The target is ThiS, a small bacterial sulfur-carrier protein involved in thiamine biosynthesis. The site is a largely nonpolar patch, where aromatic and aliphatic side chains on strands meet loops rich in proline and glycine.

Target sequence: MPTATIKLYSVLAQHLPPGAEKNTAPLQIDAATTVGGLIGSLNLPPQHCHLVLLNGVFVPPDARGSTPVRDGDALAIWPPVAGG

The binder is a nanobody (VHH), and its starting sequence is: QVQLVESGGGMVQPGGSLRLSCAASGFTVGSYLMSWVRRAPGKGPEWVSTIFPGSDYTSYADSVKGRFTISRDNAKNTLYLQMNSLKPEDTALYYCARVDPTEEGLILPHWGQGTQVTVSS

Folding the sequences together gives this model.
Amino acid sequence: MPTATIKLYSVLAQHLPPGAEKNTAPLQIDAATTVGGLIGSLNLPPQHCHLVLLNGVFVPPDARGSTPVRDGDALAIWPPVAGG
Amino acid sequence: QVQLVESGGGMVQPGGSLRLSCAASGFTVGSYLMSWVRRAPGKGPEWVSTIFPGSDYTSYADSVKGRFTISRDNAKNTLYLQMNSLKPEDTALYYCARVDPTEEGLILPHWGQGTQVTVSS
């Protein structure tokens, strides 16, 4: 079953699914899963999804809805620095 | 070793323009999140703008949107802030900062000395 690794930092860590260890959890995905889709399904506030890296590569906001997440991918998300 | 040196500040009348520069050494500016942060008299640091690694994606504080433009020149390893339509409330010491992603969040371990911008009639 296809899975990705989700890493959520700072205030976003409260949105980690069950089975999380520290900032990291496995997440089941399918052929239709996108970065934007995961942000939505995890109820992440979009304004807090500031630095979004898929396998270490930045995904800008306008690409998130069309960027697929595949088996074995790592998606890491940081909110803005406090105050910006 | 990481170093950031800001320049280009000065005194300007309201409505004027300035371009700030940040010469970086010890790392490649295009590979990092880079930000401008300002500190007005009696206030804490205020985020101004960020340019994202590996892309031309940029973001701005609401107070400067439409007036300020962040950019970089990877060949010169230099970050810029073009400031137009300056207002008295833009008066501050402006810092160039590298932003590092960590398990504790985004942190700013490296700052320059700052360059003073003063907007007054």

Numbering runs sequentially along each chain, not by an antibody scheme. Every structure and binding outcome here is a computed prediction, not a measurement. Each variant makes replacements in the current lead, initially the starting nanobody, and is compared with it.

## Variant 1

Problem: What do Y57T/L108H, in CDR2 and CDR3, do to the design?

Solution: Predicted binding is much weaker. In the current lead, Y57 lies against the target's F58, P60 and P61, and L108 against its V81. The variant cannot be placed reliably, so its contacts are unknown, but both replacements plausibly sacrifice nonpolar packing.

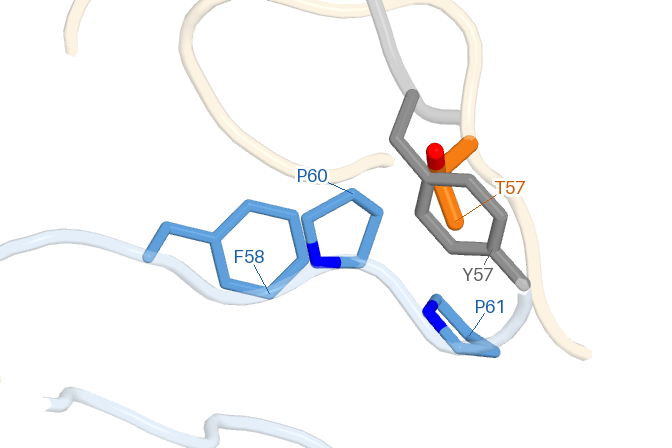
Y57T is shown near target F58, P60 and P61, with the old side chain gray, the new one orange and target residues blue. These views use one predicted model apiece and draw its polar contacts as dashes; only those that persist from model to model count as bonds in the text.

## Variant 2

Problem: How does the nanobody respond to replacing two prolines, P53V/P101E?

Solution: It has far weaker predicted binding and no dependable pose. Binder P53 only grazes target L51 and F58, whereas P101 rests on target L51 and W78. Glutamate may be costly against that greasy surface, and losing either proline could loosen a loop.

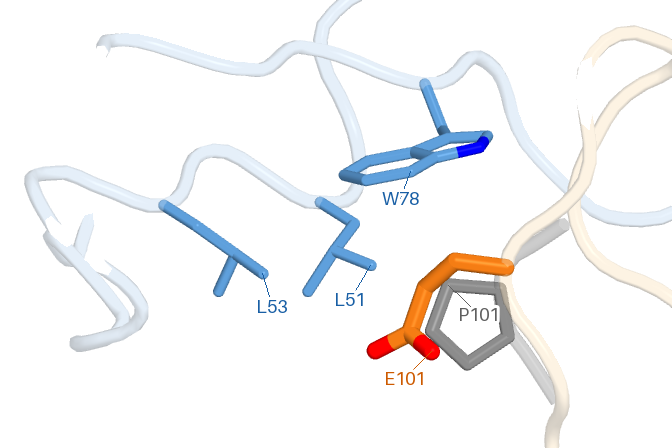
P101E is shown with target L51, L53 and W78.

## Variant 3

Problem: What follows from Y57D/L108Y?

Solution: Predicted binding weakens sharply, and the new contacts are uncertain. Aspartate offers a short, charged group where Y57 spreads a ring across target F58, P60 and P61, a likely mismatch. The effect of tyrosine at 108, beside target V81, cannot be separated out.

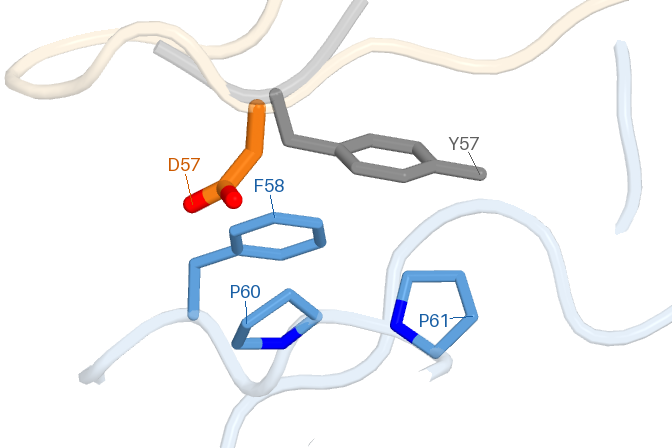
Y57D appears beside target F58, P60 and P61.

## Variant 4

Problem: What happens when T102V/E103L makes CDR3 more hydrophobic?

Solution: Binding is predicted to be much weaker, with no trustworthy placement. Binder T102 hydrogen-bonds through its backbone to target W78, while E103 leans on target Y9 and forms a salt bridge with target K22. Leucine cannot keep that charge pairing, which may contribute.

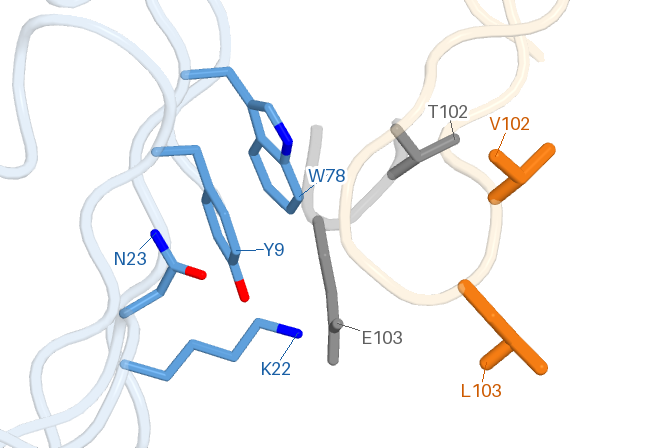
T102V/E103L is overlaid on the earlier design's pose, with target Y9, K22, N23 and W78.

## Variant 5

Problem: How does P53R/E103D fare?

Solution: Predicted binding falls far below the current lead's, and the pose is unresolved. Aspartate keeps the charge of E103 but has less reach toward target K22 and Y9. Arginine, meanwhile, may fit poorly where P53 skims the target's nonpolar L51 and F58.

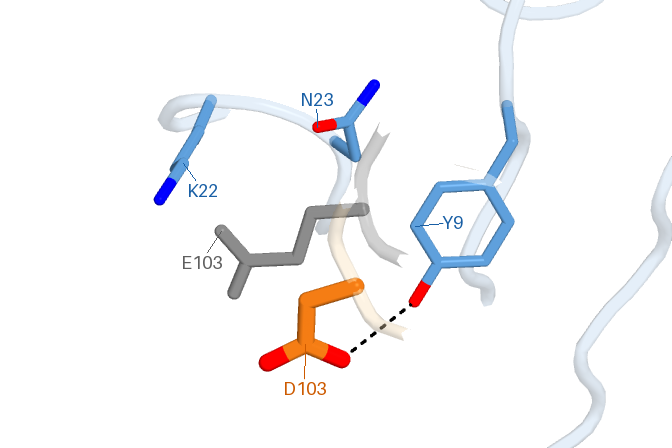
E103D is drawn with target Y9, K22 and N23.

## Variant 6

Problem: What is the effect of E103R/L106Y?

Solution: The result is much weaker predicted binding. No reliable complex emerges, but reversing the charge at 103 could turn attraction to target K22 into repulsion. Tyrosine also adds bulk and a hydroxyl where L106 nestles against target W78 and V81.

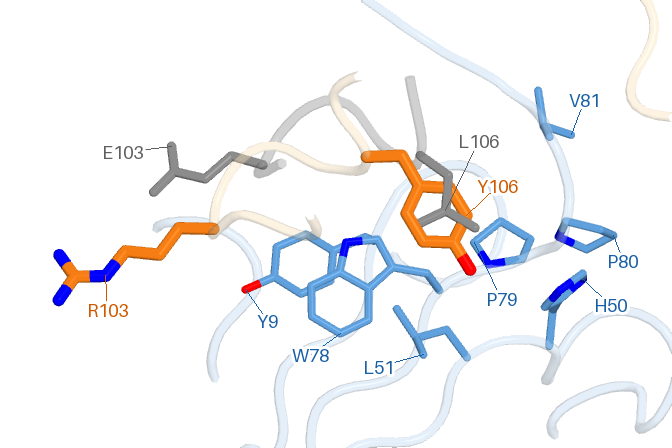
E103R/L106Y is shown among target Y9, H50, L51, W78, P79, P80 and V81.

## Variant 7

Problem: Where does Y57M/T102A leave the design?

Solution: Its predicted binding is far weaker and its position uncertain. Methionine is hydrophobic but lacks the flat face that Y57 presents to target F58, P60 and P61. Alanine could in principle keep the backbone bond from 102 to target W78, so any cost there may involve loop shape.

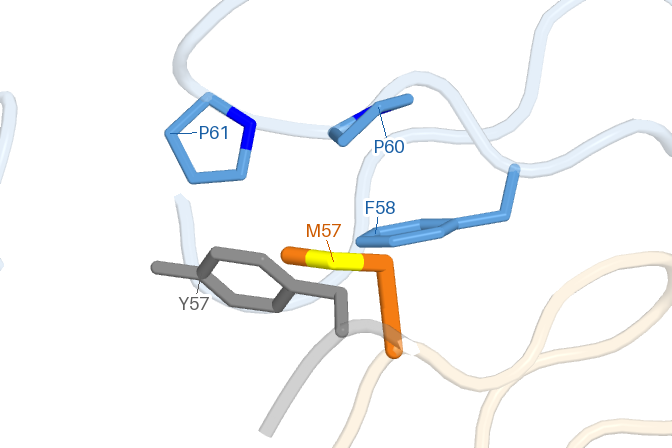
Y57M appears with target F58, P60 and P61.

## Variant 8

Problem: Do the nonpolar exchanges P53L/L106V make a difference?

Solution: Yes, predicted binding is much weaker, with no settled pose. Valine is shorter than L106 and may not reach target W78 and V81 as well. Leucine at 53 removes a backbone constraint at the edge of target L51 and F58.

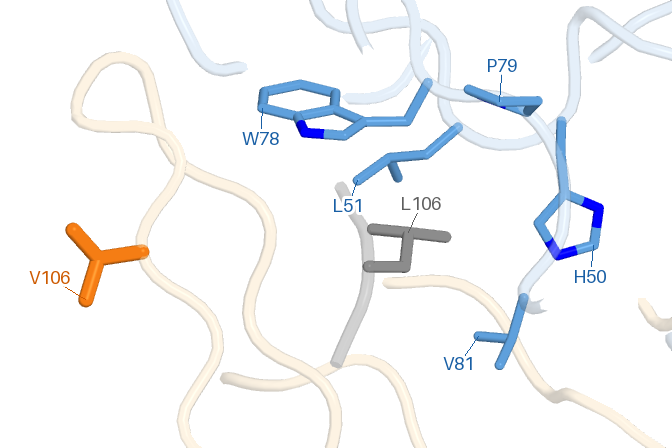
L106V is overlaid on the earlier design's pose, with target H50, L51, W78, P79 and V81.

## Variant 9

Problem: What comes of adding one glycine and removing another, S55G/G105E?

Solution: Predicted binding drops steeply. Binder S55 only brushes target F58, as G105 does target W78, and the variant has no credible pose, so contacts explain little. Glycine permits unusual backbone angles, and both loops may change shape.

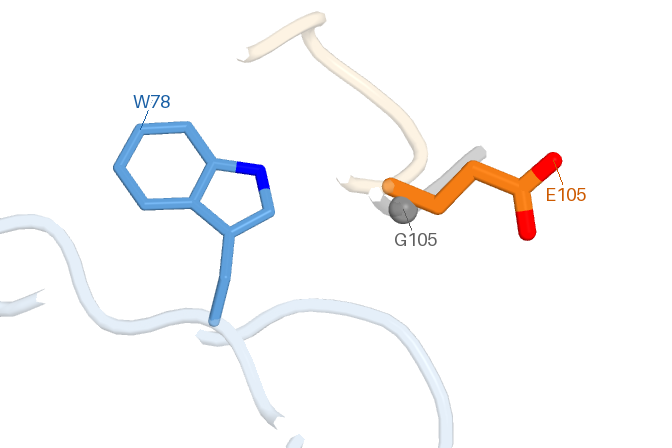
G105E is shown beside target W78.

## Variant 10

Problem: How does E103I/G105T compare with the current lead?

Solution: It is predicted to bind much more weakly, and its contacts cannot be assigned. Isoleucine lacks the charge that pairs E103 with target K22. Threonine may also restrict the loop where G105 passes target W78.

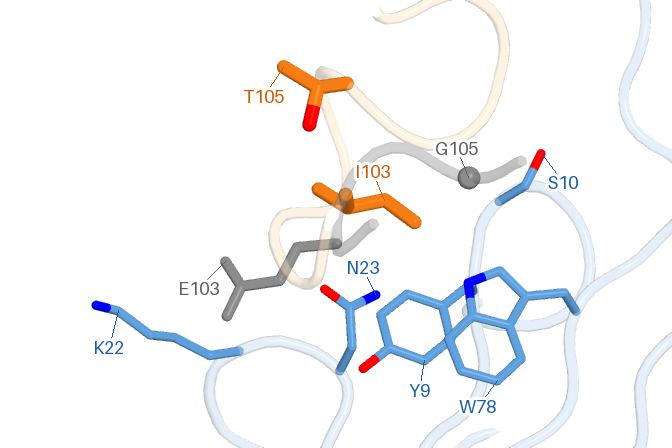
E103I/G105T is drawn with target Y9, S10, K22, N23 and W78.

## Variant 11

Problem: What does replacing two serines, S31D/S55T, bring?

Solution: It brings far weaker predicted binding and no reliable placement. Binder S31, in CDR1, has no consistent target contact, and S55 scarcely meets target F58. These contacts do not account for so large a loss.

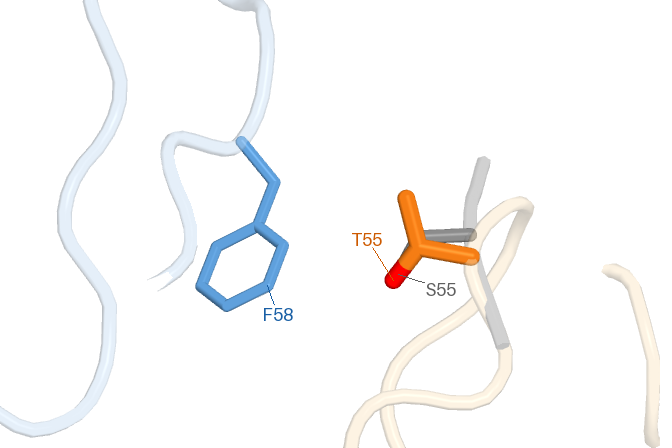
S55T appears next to target F58.

## Variant 12

Problem: How does T50H/F52T, within CDR2, turn out?

Solution: Predicted binding is greatly weakened, leaving the pose in doubt. Binder F52 presses against target H50, L51 and F58, a spread that threonine is probably too small to cover. Binder T50 lightly touches target H50, and a histidine there might cause crowding.

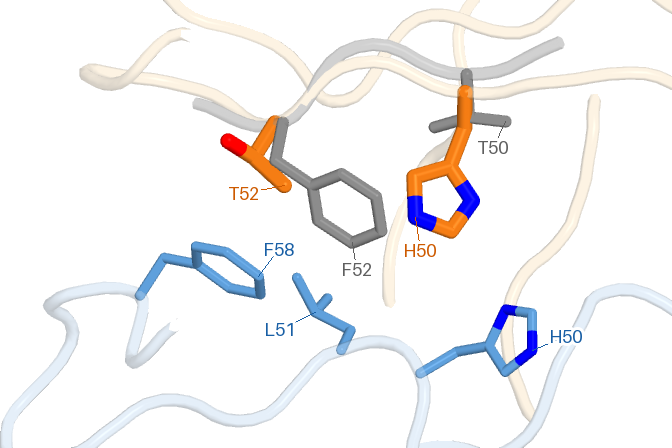
T50H/F52T is shown with target H50, L51 and F58.

## Variant 13

Problem: What happens with two new aromatic side chains, S59Y/L106W?

Solution: Much weaker binding is predicted, without a dependable structure. Tryptophan may be too large for the place L106 occupies against target W78 and V81. Tyrosine likewise needs more room than S59, which just reaches target H50.

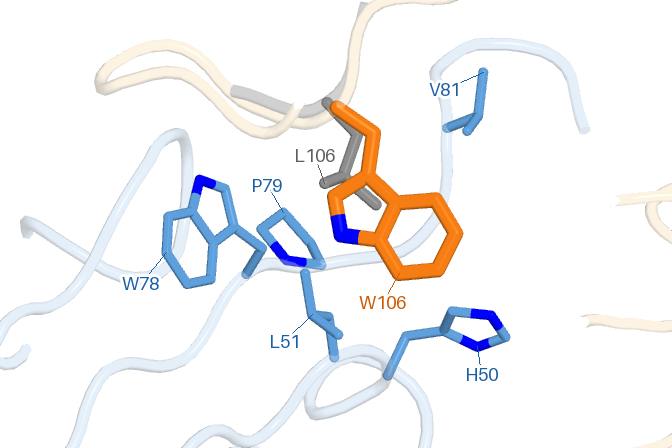
L106W is drawn among target H50, L51, W78, P79 and V81.

## Variant 14

Problem: What is the outcome of P53W/G105F?

Solution: The variant is far weaker in predicted binding and cannot be positioned with confidence. Binder P53 makes only glancing contact with target L51 and F58, and G105 with target W78. Large rings may clash here, or the loops may depend on proline and glycine for their shape.

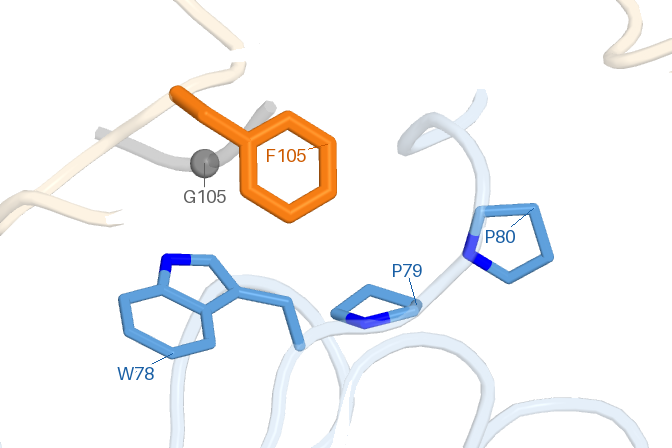
G105F appears with target W78, P79 and P80.

## Variant 15

Problem: How does CDR3 respond to T102I/L106W?

Solution: Predicted binding is much weaker, and the new interface is undefined. Both original residues meet target W78, T102 through its backbone and L106 by packing. A second loss involving L106W suggests crowding, although neither variant tests it alone.

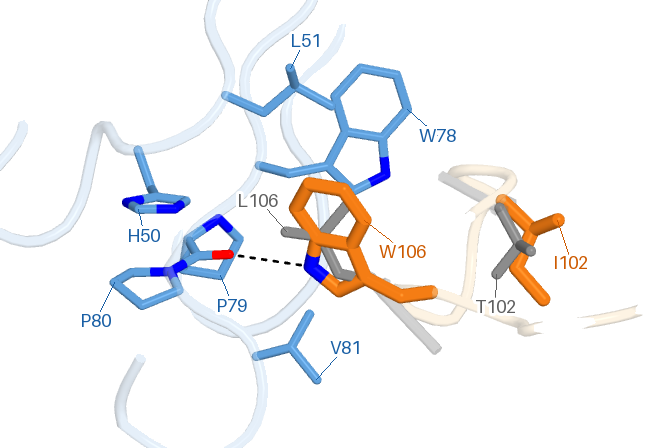
T102I/L106W is shown with target H50, L51, W78, P79, P80 and V81.

## Variant 16

Problem: What does T58A/P109S, spanning CDR2 and CDR3, change?

Solution: Predicted binding is stronger, and this variant becomes the current lead. Neither position contacts the target consistently, before or after, and binder E103 loses its packing against target Y9. The contacts therefore do not explain the gain. An indirect effect on neighbouring binder residues Y57 and L108 is possible, but neither replacement can be credited alone.

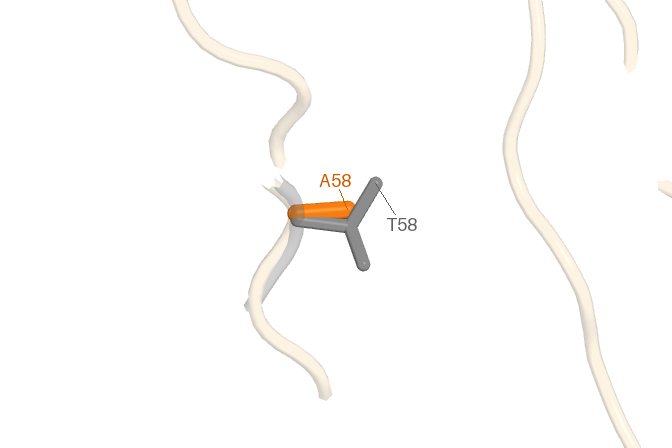
T58A is shown with no target residue close enough to draw.

## Variant 17

Problem: With T58A/P109S in place, what does E104T/G105M do?

Solution: It weakens predicted binding, so it is not kept. Where E104 only brushes target S10, T104 forms a backbone-to-backbone hydrogen bond with it. M105 keeps the glycine's light touch on target W78 but loses that on S10. Binder W47 and T50 also gain hydrogen bonds to the backbone of target G84. Loop strain or the lost charge might outweigh these additions, but the contacts alone give no clear reason.

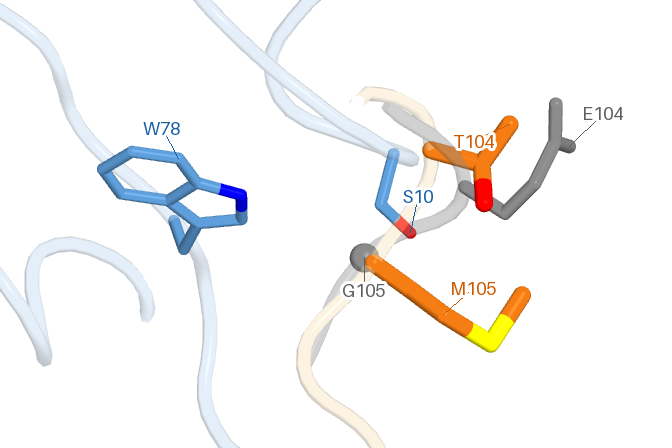
E104T/G105M is drawn with target S10 and W78.

## Variant 18

Problem: How does adding V29L/L108Y to the current lead play out?

Solution: Binding is predicted to be stronger, and both replacements are carried forward. Position 29, in CDR1, has no lasting target contact as valine or leucine. Y108 rests against target V81 as L108 does, perhaps with a broader surface, though its contribution is not isolated. L108Y also occurs in variant 3, which points toward Y57D as the liability there, although the backgrounds differ.

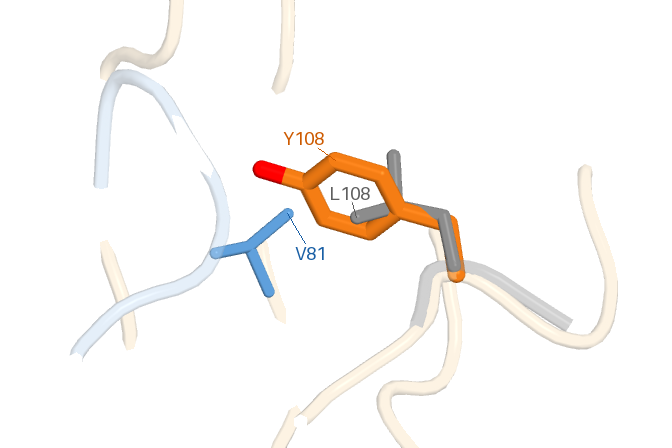
L108Y appears beside target V81.

## The resulting design

The best design is variant 18, which carries V29L/T58A/L108Y/P109S. It has a confidently modelled interface and much stronger predicted binding than the starting nanobody.

Final sequence: QVQLVESGGGMVQPGGSLRLSCAASGFTLGSYLMSWVRRAPGKGPEWVSTIFPGSDYASYADSVKGRFTISRDNAKNTLYLQMNSLKPEDTALYYCARVDPTEEGLIYSHWGQGTQVTVSS

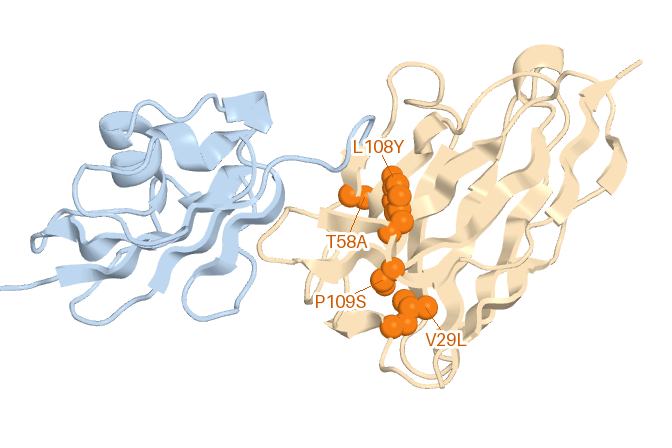
The whole final complex is shown with the target pale blue, the binder pale orange and side chains that differ from the start as orange spheres.

## What this target wants

The predictions favor aromatic side chains in CDR2, with F52 against target H50, L51 and F58, and Y57 across target F58, P60 and P61. Binder L33 adds nonpolar contact with target L51, and framework W47 lies against target G83 and G84.

In CDR3, they favor compact nonpolar residues, P101 and L106, around target L51 and W78, with L106 also reaching target V81. Position 108 meets that valine as either leucine or tyrosine, the latter in the best design. T102 supplies a backbone hydrogen bond to target W78. E103 packs against target Y9 in the final model, although its initial salt bridge is not among the final contacts.

The predictions argue against removing the rings at 52 and 57, putting charge on the nonpolar patch, resizing L106, or replacing P53, T102, E103 or G105. Because all replacements come in pairs, these cautions are inferences. The predicted gains come from variants that preserve the central side chains and change positions around them, while extra hydrogen bonds alone do not ensure stronger predicted binding.